The target, a bacterial ester cyclase: MTGTEVSGHDEAEALKSVVRRNTEQVQGQGDFALFEELFADDFVDHTPQPGTTPDKAGVLVLYKRLRGAFPDFRPEIHWQTVDAGIVTTFKTYHGTHLGEFLGIAATGRVIQFETVDAMRVRDGRITDHWGVANLYSVLQQLGQLPNP

The starting binder, an antibody Fv: VH: DVQLQESGPSLVKPSQTLSLTCSVTGDLDPYFNWSWIRKFPGNRLEYMGYVFLFGITNYNPSLKSRISITRDTSKNQYYLDLNSVTTEDTATYYCANGAGDYWGQGTLVTVSA VL: DIVLTQSPATLSVTPGNSVSLSCRASQSIEKALHWYQQKSHESPRLLIKAATERESGIPSRFSGSGSGTDFTLSINSVETEDFGMYFCQQNHNWNKTFGGGTKLEIK

This is the structural model for those sequences.
């Protein structure tokens, strides 16, 4: 350990761990006390979902909407990468459509869709978010698009 | 909490365009699916169409040539235009969200010469 | 089009008795069926979503069952406030449709 910094691998894994805890424990298990710990007060969402504010309060609204629409909501992380303090996570969301989602009344259908997000982590807290989700596939799975 | 209210004419002449406005107040969700439903004399309901996510519209095929549903998100309003009406379009018109848990009070529109 | 056939068209009942209302779909709609109540001079009120899930605030005497093509709304111990029209509605696909309705009236 003498003269050695914490390895780049250890730093990367620590950053990934913050984002993984948010995905699995906050989103997946509804631990919103942990949400308050993991998100910086000056957090900025650069790709806010429509009708949410681009801040910590907006992310909380989104997470509660997901769990309300899908009481069995389960995120499945496939892989993560880190570059310059930004953790990128590729994952699949799973759920049974038992509450309103995207303006669609509950259908009882089991759905799954892919998301990719990028989160900057500083001092053990998430400070920035960019993300995309395969929402078109959700509309197709729920039968809400006309046939091509 | 969300509230919806229909407004527009109560009497329209055949061949004219029926135009209605739904005004929405409260905590509006932009994913809010804006639907128009009508109830005919004799208590039959018809789902006319809706506008949802990014302005995508779906219309009842029986009305597709005559119906237009649009929105103005800056005013929290959405609109129904039904062209070339006949007496068979006499009905109570409702706006509602796609989940069906918020409905306007309904407005009776009579189509008569 | 997915056709929803409700039966009976009219159901006369003495308050305190229990009733069942039927909705039959022309093809499988899985669980994408919803039940509404409409009393005189009121807007429709959502009772049951996704065939079996009671909407918040709806009395427990209302229950829904079924999947696929055959669905039932049950009202245990009908109360005087329950009289009115009952509609089923499906959102299995983009072209949403209603059933023809069942009128529940006092016997």
């Amino acid at each position: 350990m003498t003269g050695t910094e914490v390895s780049g691998h250890d730093e990367a894994e620590a950053l990934k761990s913050v984002v993984r805890r948010n995905t699995e424990q906050v989103q997946g298990q509804g631990d919103f006390a942990l949400f308050e710990e993991l998100f910086a007060d000056d957090f900025v969402d650069h790709t806010p979902q429509p009708g949410t504010t681009p801040d910590k309060a907006g992310v909380l609204v989104l997470y509660k909407r997901l769990r309300g629409a899908f009481p069995d909501f389960r995120p499945e992380i496939h892989w993560q990468t880190v570059d310059a303090g930004i953790v990128t996570t590729f994952k699949t969301y799973h759920g049974t459509h038992l509450g309103e989602f995207l303006g669609i009344a509950a259908t009882g259908r089991v759905i799954q869709f892919e998301t990719v997000d990028a989160m900057r982590v500083r001092d053990g807290r998430i400070t920035d978010h960019w993300g995309v989700a395969n929402l078109y596939s959700v509309l197709q799975q729920l039968g809400q698009l006309p046939n091509p | 909490d969300v509230q919806l209210q229909e407004s527009g004419p109560s009497l329209v002449k055949p061949s004219q365009t029926l135009s209605l406005t739904c005004s929405v107040t409260g905590d509006l969700d932009p994913y809010f699916n804006w639907s128009w439903i009508r109830k005919f004399p004799g208590n039959r309901l018809e789902y006319m169409g809706y506008v949802f996510l990014f302005g995508i519209t779906n219309y009842n095929p029986s009305l597709k040539s005559r119906i237009s549903i649009t929105r103005d998100t800056s005013k929290n309003q959405y609109y129904l235009d039904l062209n070339s009406v006949t007496t068979e379009d006499t009905a109570t018109y409702y706006c509602a969200n796609g989940a069906g848990d918020y409905w306007g009070q309904g407005t009776l529109v009579t189509v008569s010469a | 089009d997915i056709v929803l056939t409700q039966s009976p068209a009219t159901l006369s009942v003495t308050p305190g008795n229990s009733v069942s209302l039927s909705c039959r779909a022309s093809q499988s709609i899985e669980k994408a069926l919803h039940w509404y109540q409409q009393k005189s001079h009121e807007s429709p009120r959502l009772l049951i979503k996704a065939a079996t899930e009671r909407e918040s605030g709806i009395p427990s005497r209302f229950s829904g069952s079924g999947s696929g093509t055959d669905f039932t709304l049950s009202i245990n111990s009908v109360e005087t406030e329950d009289f009115g029209m009952y509609f089923c509605q499906q959102n299995h696909n983009w072209n949403k449709t209603f059933g023809g309705g069942t009128k529940l009236e006092i016997k």

Residues are numbered sequentially along each chain, not by an antibody scheme. Binder residues are marked heavy or light, and all others belong to the target. Every structure and binding effect here comes from calculation, not experiment.

The site centres on a target loop running from E100 to T107, followed by strand residue R109. Nearby are loops around P50 and Q144, and the helical residues R65 and L139. At the start, the heavy chain meets P50, R65, L102 and L139, the light chain meets A105 to R109, and both reach Q144.

## Step 1: Heavy 31 and 50

Would a variant with heavy Y31H and Y50W bind better or worse than the starting design? Neither: predicted binding is about the same.

In CDR-H1, histidine keeps the tyrosine's packing on P50 but loses L102 and the hydrogen bond to Q49. In CDR-H2, tryptophan rests against Q144, which tyrosine only grazes, and heavy N33 and A99 gain hydrogen bonds to the target backbone. Gains and losses may cancel. The starting sequence remains the working design.

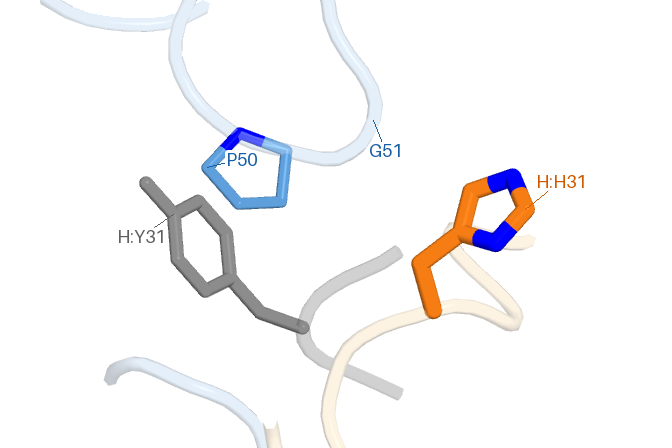
Heavy Y31H near P50 and G51, with the old side chain gray, the new one orange and target residues blue. These views use one predicted model apiece and draw its polar contacts as dashes; the text follows the consensus of the predictions, so the two can differ.

## Step 2: Heavy 30 and 31

Is it true that heavy P30Y with Y31R would impair recognition? No, recognition is predicted to hold steady.

Heavy 30 trades contact with G51 for packing against R65. The arginine at heavy 31 gives up Q49, P50 and L102 and only brushes E100, despite their opposite charges. Light H92 also stops packing on R109. The new tyrosine may compensate, but neither substitution is kept.

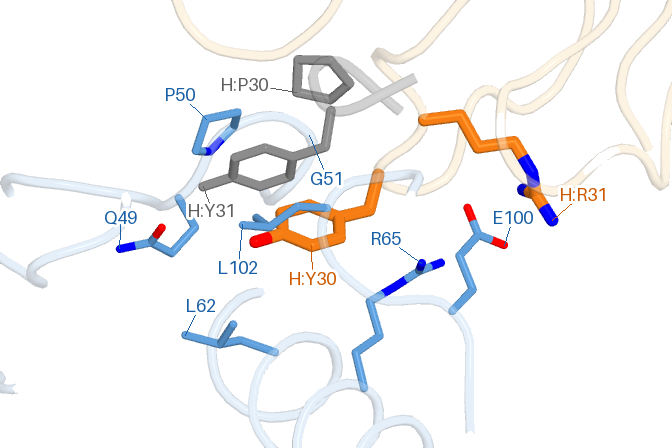
Heavy P30Y and Y31R among P50, R65, E100 and L102.

## Step 3: Heavy 30 and light 93

Where does heavy P30G with light N93D stand against the working design? Far behind in predicted binding.

The variant has no reliable modelled pose. Originally, the proline touches G51, while light N93 in CDR-L3 skims G143 and Q144. Glycine could loosen CDR-H1, and aspartate could put an unpartnered charge at the interface, but the two effects cannot be separated. Both are dropped.

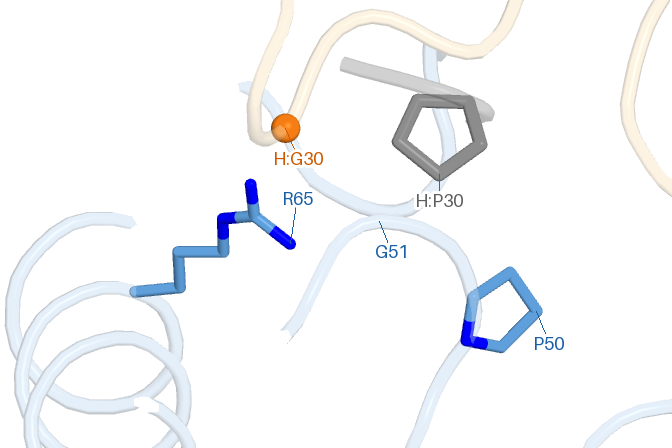
Heavy P30G laid onto the earlier pose, near P50, G51 and R65.

## Step 4: Heavy 30 and 52

Are heavy P30Y and F52I likely to make the binder stickier? No, its predicted grip is essentially unchanged.

The tyrosine again moves the contact from G51 to R65. Isoleucine keeps the phenylalanine's contact with L139 and adds Q144, so an aromatic ring seems optional at heavy 52. Heavy L53, heavy F54 and light K49 gain packing on L135, L139 and A106 respectively, while light H92 loses its packing on R109. The working design stays.

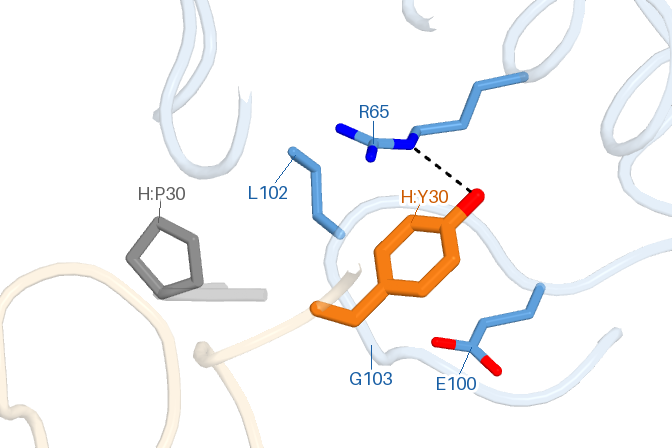
Heavy P30Y with R65, E100, L102 and G103.

## Step 5: Heavy 31 and light 91

Is heavy Y31H with light N91R enhancing, neutral or detrimental? Strongly detrimental to predicted affinity.

No convincing pose emerges. Light N91 normally hydrogen-bonds to the backbone of A105 and, through its own backbone, to Q144. Since heavy Y31H is tolerated in step 1, suspicion falls on the arginine, which may be too long to fit between these loops. The pair is discarded.

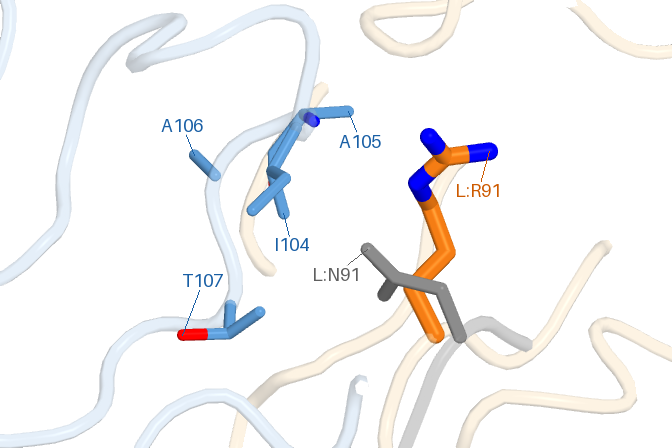
Light N91R beside the target stretch from I104 to T107.

## Step 6: Heavy 54 and light 96

Should heavy F54W with light K96Y bind better or worse than the working design? Better, according to the prediction.

Heavy F54 in CDR-H2 scarcely reaches P50, whereas the larger tryptophan packs against both P50 and L102. In CDR-L3, a lysine that just grazes Q144 becomes a tyrosine that lies against it and hydrogen-bonds to it. Both rings plausibly fill unused space, though their shares are unknown. Both enter the working design.

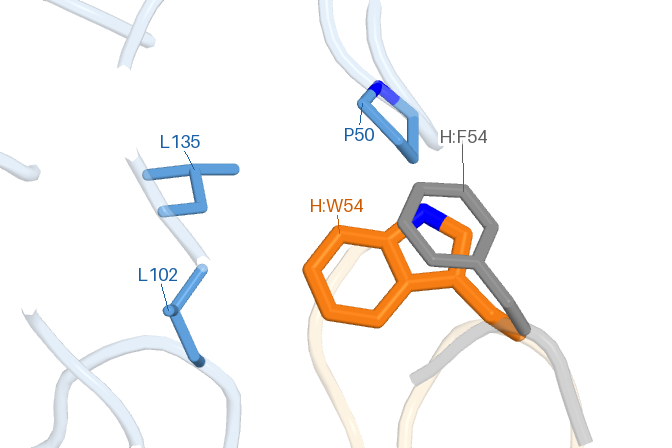
Heavy F54W with P50, L102 and L135.

## Step 7: Heavy 28 and 101

Would heavy L28P with D101E impair recognition? No, recognition is predicted to improve.

Heavy 28 has no lasting target contact as either residue, and heavy 101 in CDR-H3 remains a negative charge near E100. The one new contact is heavy A99 against A105. Proline might steady CDR-H1, but the contacts do little to explain the gain. Both substitutions are carried forward.

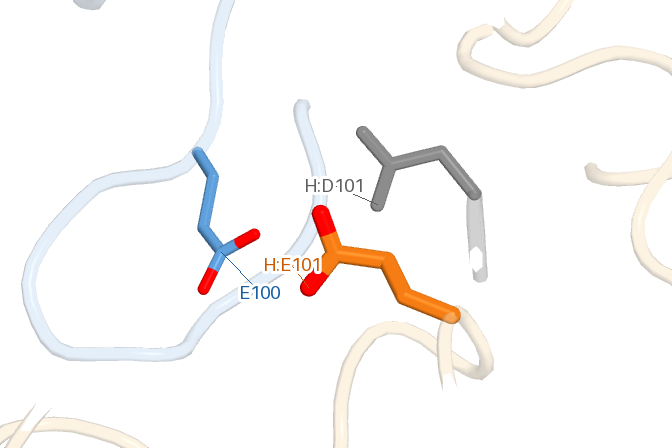
Heavy D101E beside the target's E100.

## Step 8: Heavy 30 and 50, light 91 and 96

How does a variant with heavy P30I and Y50F plus light N91S and Y96W compare? Its predicted binding falls far behind the working design.

The pose shifts, and heavy 30 leaves P50 and G51 for K64. Heavy 50 loses its slight touch on Q144, light 91 its hydrogen bonds to A105 and Q144, and light 96 its hold on Q144. The salt bridge from heavy D29 to R65 breaks, and heavy Y31 leaves Q49 and P50. New CDR-H1 contacts with V61 and R65 apparently cannot make up for this. No single substitution can be blamed, and none is kept.

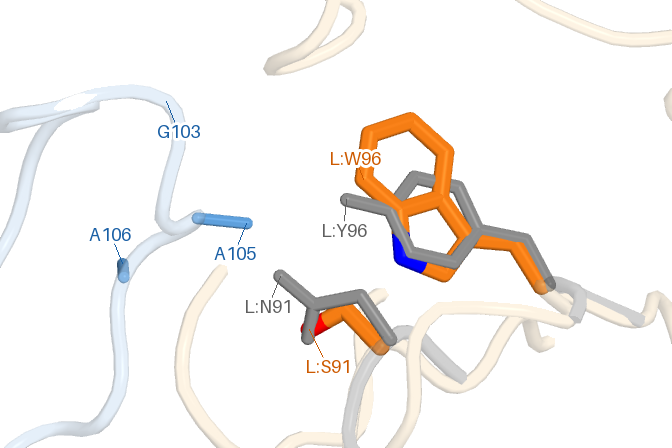
Light N91S and Y96W near G103, A105 and A106.

## Step 9: Heavy 33, 58, 99 and 101

Are heavy N33T, N58S, A99N and E101H likely to make the binder stickier? No, it is predicted to be less sticky.

Much looks favorable: threonine keeps the hydrogen bond to G103, asparagine at heavy 99 adds one to E100, and histidine removes the like charge near E100. However, the shorter serine at heavy 58 loses the bond to the Q144 backbone and most of the contact with P146. That loss may outweigh the rest. The set is dropped.

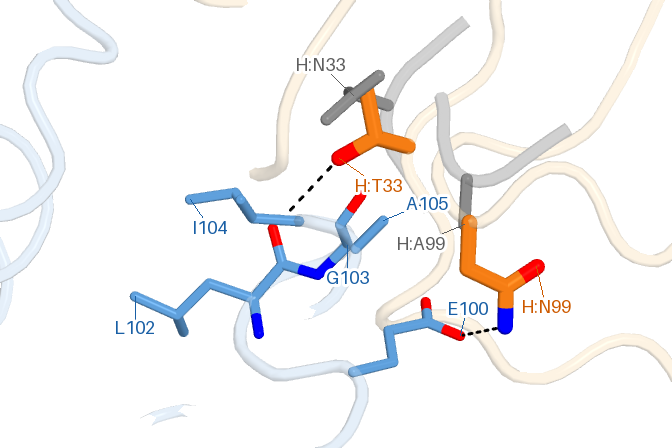
Heavy A99N and N33T along E100 and L102 to A105.

## Step 10: Heavy 50 and light 32

How should heavy Y50I with light A32L be classified? As highly detrimental to modelled affinity.

Isoleucine loses the faint contact with Q144. In CDR-L1, leucine still packs against T107 but lacks the alanine's backbone-to-backbone hydrogen bond, perhaps because its bulk holds the chains apart. Heavy Y31 gains contacts with R65 and G103, but heavy D29 loses its salt bridge and nears E100, heavy N33 releases G103, and heavy F52 leaves I104. Neither substitution is kept.

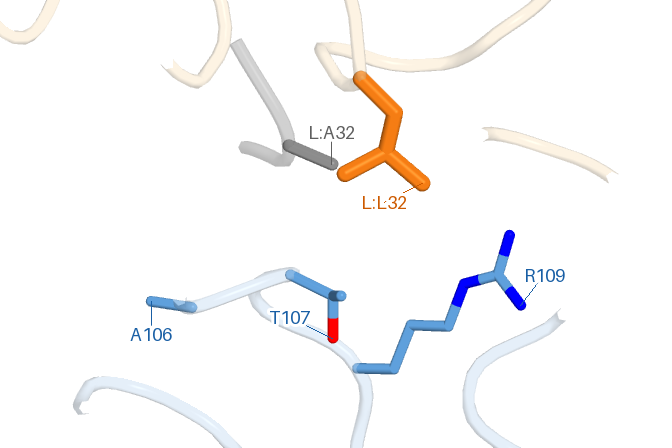
Light A32L with A106, T107 and R109.

## Step 11: Heavy 31 and 53, light 30 and 92

Would heavy Y31W and L53H with light E30S and H92Y bind better or worse? Better: predicted binding improves.

Tryptophan exchanges the bond to Q49 for one to the P50 backbone and spreads across L62, R65, F101 and L102, a largely hydrophobic patch suited to a broad ring. Heavy 53 moves from P50 to L102, and heavy N33 adds a bond to the L102 backbone, although heavy P30 leaves P50.

Light 30 swaps its salt bridge with R109 for packing and a backbone bond at G108. Light 92 loses its side-chain bond to R109 but keeps its backbone bond and packing. The tryptophan is a plausible contributor, though untested alone. All four join the working design.

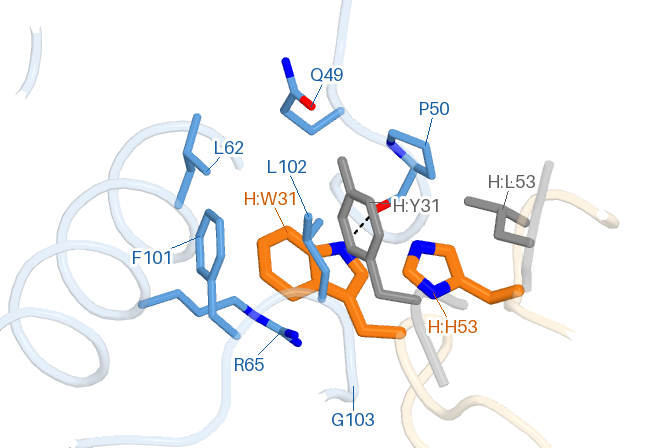
Heavy Y31W and L53H among P50, L62, R65, F101 and L102.

## Step 12: Heavy 33 and light 32

Is it true that heavy N33R with light A32Y would impair recognition? True, and the predicted damage is large.

The variant finds no dependable pose. Heavy N33 normally bonds to the backbone of L102 and G103, and light A32 to that of T107. Both sit close against the target's main chain, where much larger side chains probably lack room. The working design is unchanged.

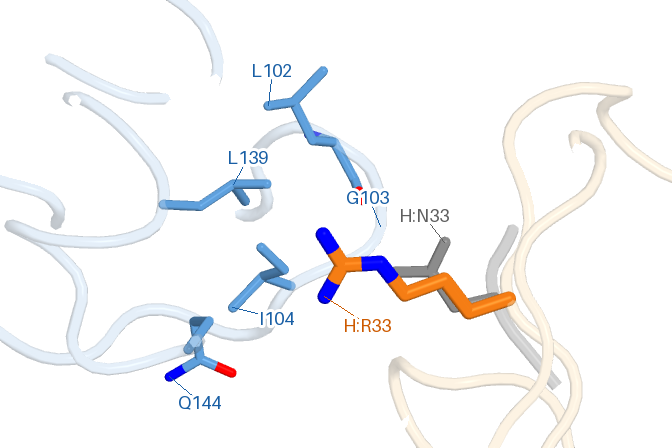
Heavy N33R laid onto the earlier pose, near L102 to I104, L139 and Q144.

## Step 13: Heavy 50 and light 32

Where does heavy Y50A with light A32T stand? Far behind the working design in predicted binding.

Alanine no longer reaches Q144. Threonine packs on T107 and hydrogen-bonds to its backbone, but the backbone-to-backbone bond disappears, as do the bonds from light K31 to T107 and light S30 to G108. Heavy W31 merely adds contact with Q49. Even modest bulk may unseat CDR-L1, although removing the heavy tyrosine could also matter. Both are rejected.

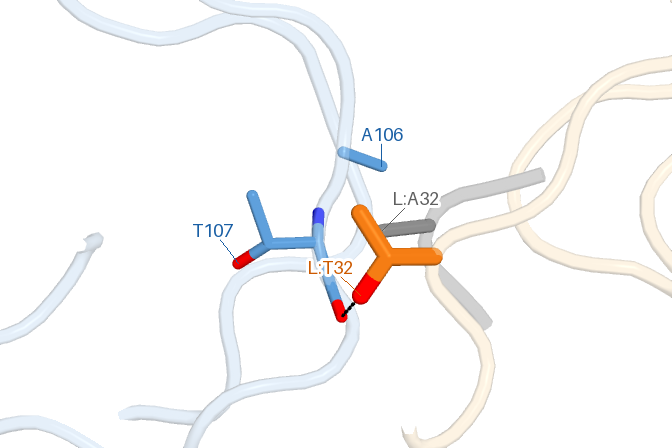
Light A32T against A106 and T107.

## Step 14: Light 29 and 92

Are light I29L and Y92S likely to tighten the grip? No, it is expected to stay about the same.

Light 29 only skims T107 either way. Serine replaces the tyrosine's packing on R109 with a hydrogen bond and retains the backbone bond, suggesting that the side chain at light 92 can vary. Light K31 and A50 gain packing on G108 and A106 respectively. The pair is not adopted.

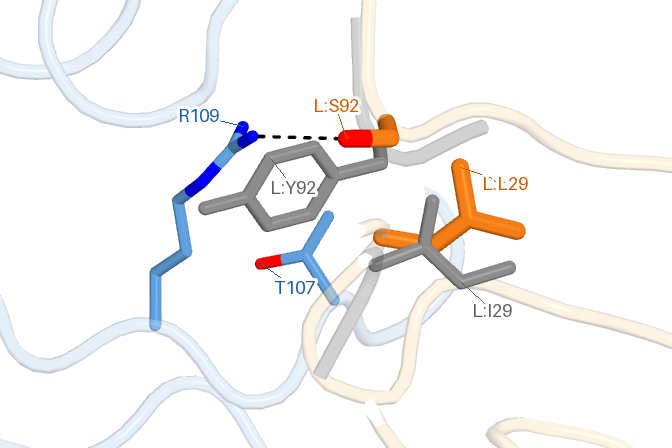
Light Y92S and I29L near T107 and R109.

## Step 15: Heavy 29 and 50, light 29 and 91

Is heavy D29L and Y50M with light I29L and N91K enhancing, neutral or detrimental? Detrimental to predicted affinity.

Leucine at heavy 29 cannot form the salt bridge with R65, methionine loses Q144, and lysine drops the bond to A105. Light 29 still just grazes T107. Heavy W31 also loses P50, L62 and F101, while light N93 gains a bond to R109. Several anchors go together, so the cause is uncertain. None of the substitutions is kept.

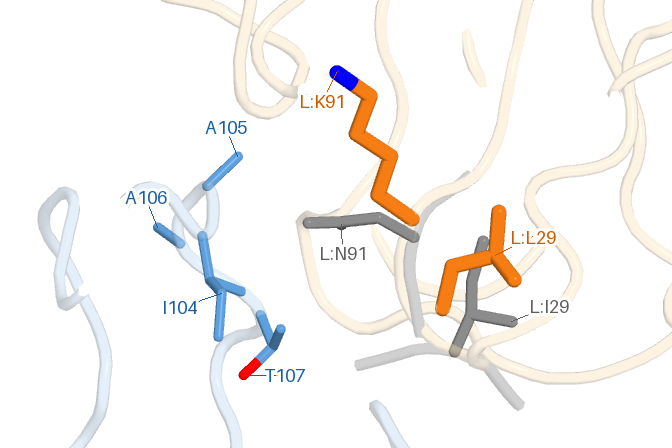
Light N91K and I29L beside I104 to T107.

## Step 16: Light 50 and 91

Would light A50F with N91S bind better or worse than the working design? Worse: predicted binding drops.

In CDR-L2, phenylalanine covers L98 and A106 to G108, where alanine hardly reaches A106, and light N93 gains a bond to R109. Yet serine loses the bond to A105, light S30 its bond to G108, and heavy N58 and A99 their packing on P146 and A105. Added surface apparently fails to repay these losses, and the pair is dropped.

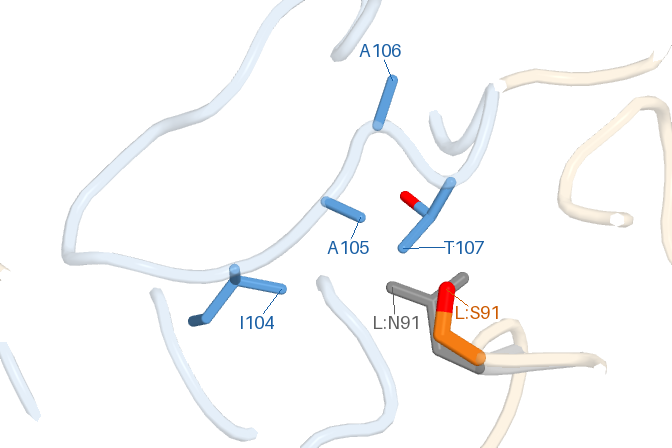
Light N91S next to I104 to T107.

## What the target asks of a binder

The best design overall comes from step 11, with predicted binding far better than the start and a confidently modelled interface. It carries heavy L28P, Y31W, L53H, F54W and D101E, and light E30S, H92Y and K96Y.

Its sequence: VH: DVQLQESGPSLVKPSQTLSLTCSVTGDPDPWFNWSWIRKFPGNRLEYMGYVFHWGITNYNPSLKSRISITRDTSKNQYYLDLNSVTTEDTATYYCANGAGEYWGQGTLVTVSA VL: DIVLTQSPATLSVTPGNSVSLSCRASQSISKALHWYQQKSHESPRLLIKAATERESGIPSRFSGSGSGTDFTLSINSVETEDFGMYFCQQNYNWNYTFGGGTKLEIK

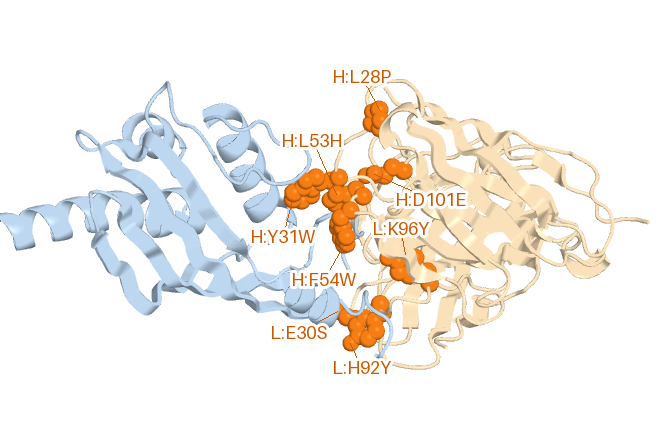
The final complex, target pale blue and binder pale orange, with side chains changed from the start as orange spheres.

The predictions favor large aromatics where there is surface to cover: tryptophans at heavy 31 and 54 around L102, and light W94 and Y96 at the Q144 loop. Against the target backbone, they favor compact hydrogen-bonding residues: asparagines at heavy 33, heavy 58 and light 91, with light S30 to A32 lying close along T107 and G108. Heavy D29 supplies a charge partner for R65, while heavy 52 and light 92 appear more permissive.

They disfavor enlarging light A32, replacing light N91, putting arginine at heavy 33, and using anything smaller than tyrosine at heavy 50. Each appears only in variants predicted to bind worse, though always alongside other substitutions. Overall, the predictions favor added packing that leaves the hydrogen bonds along L102 to G108 intact.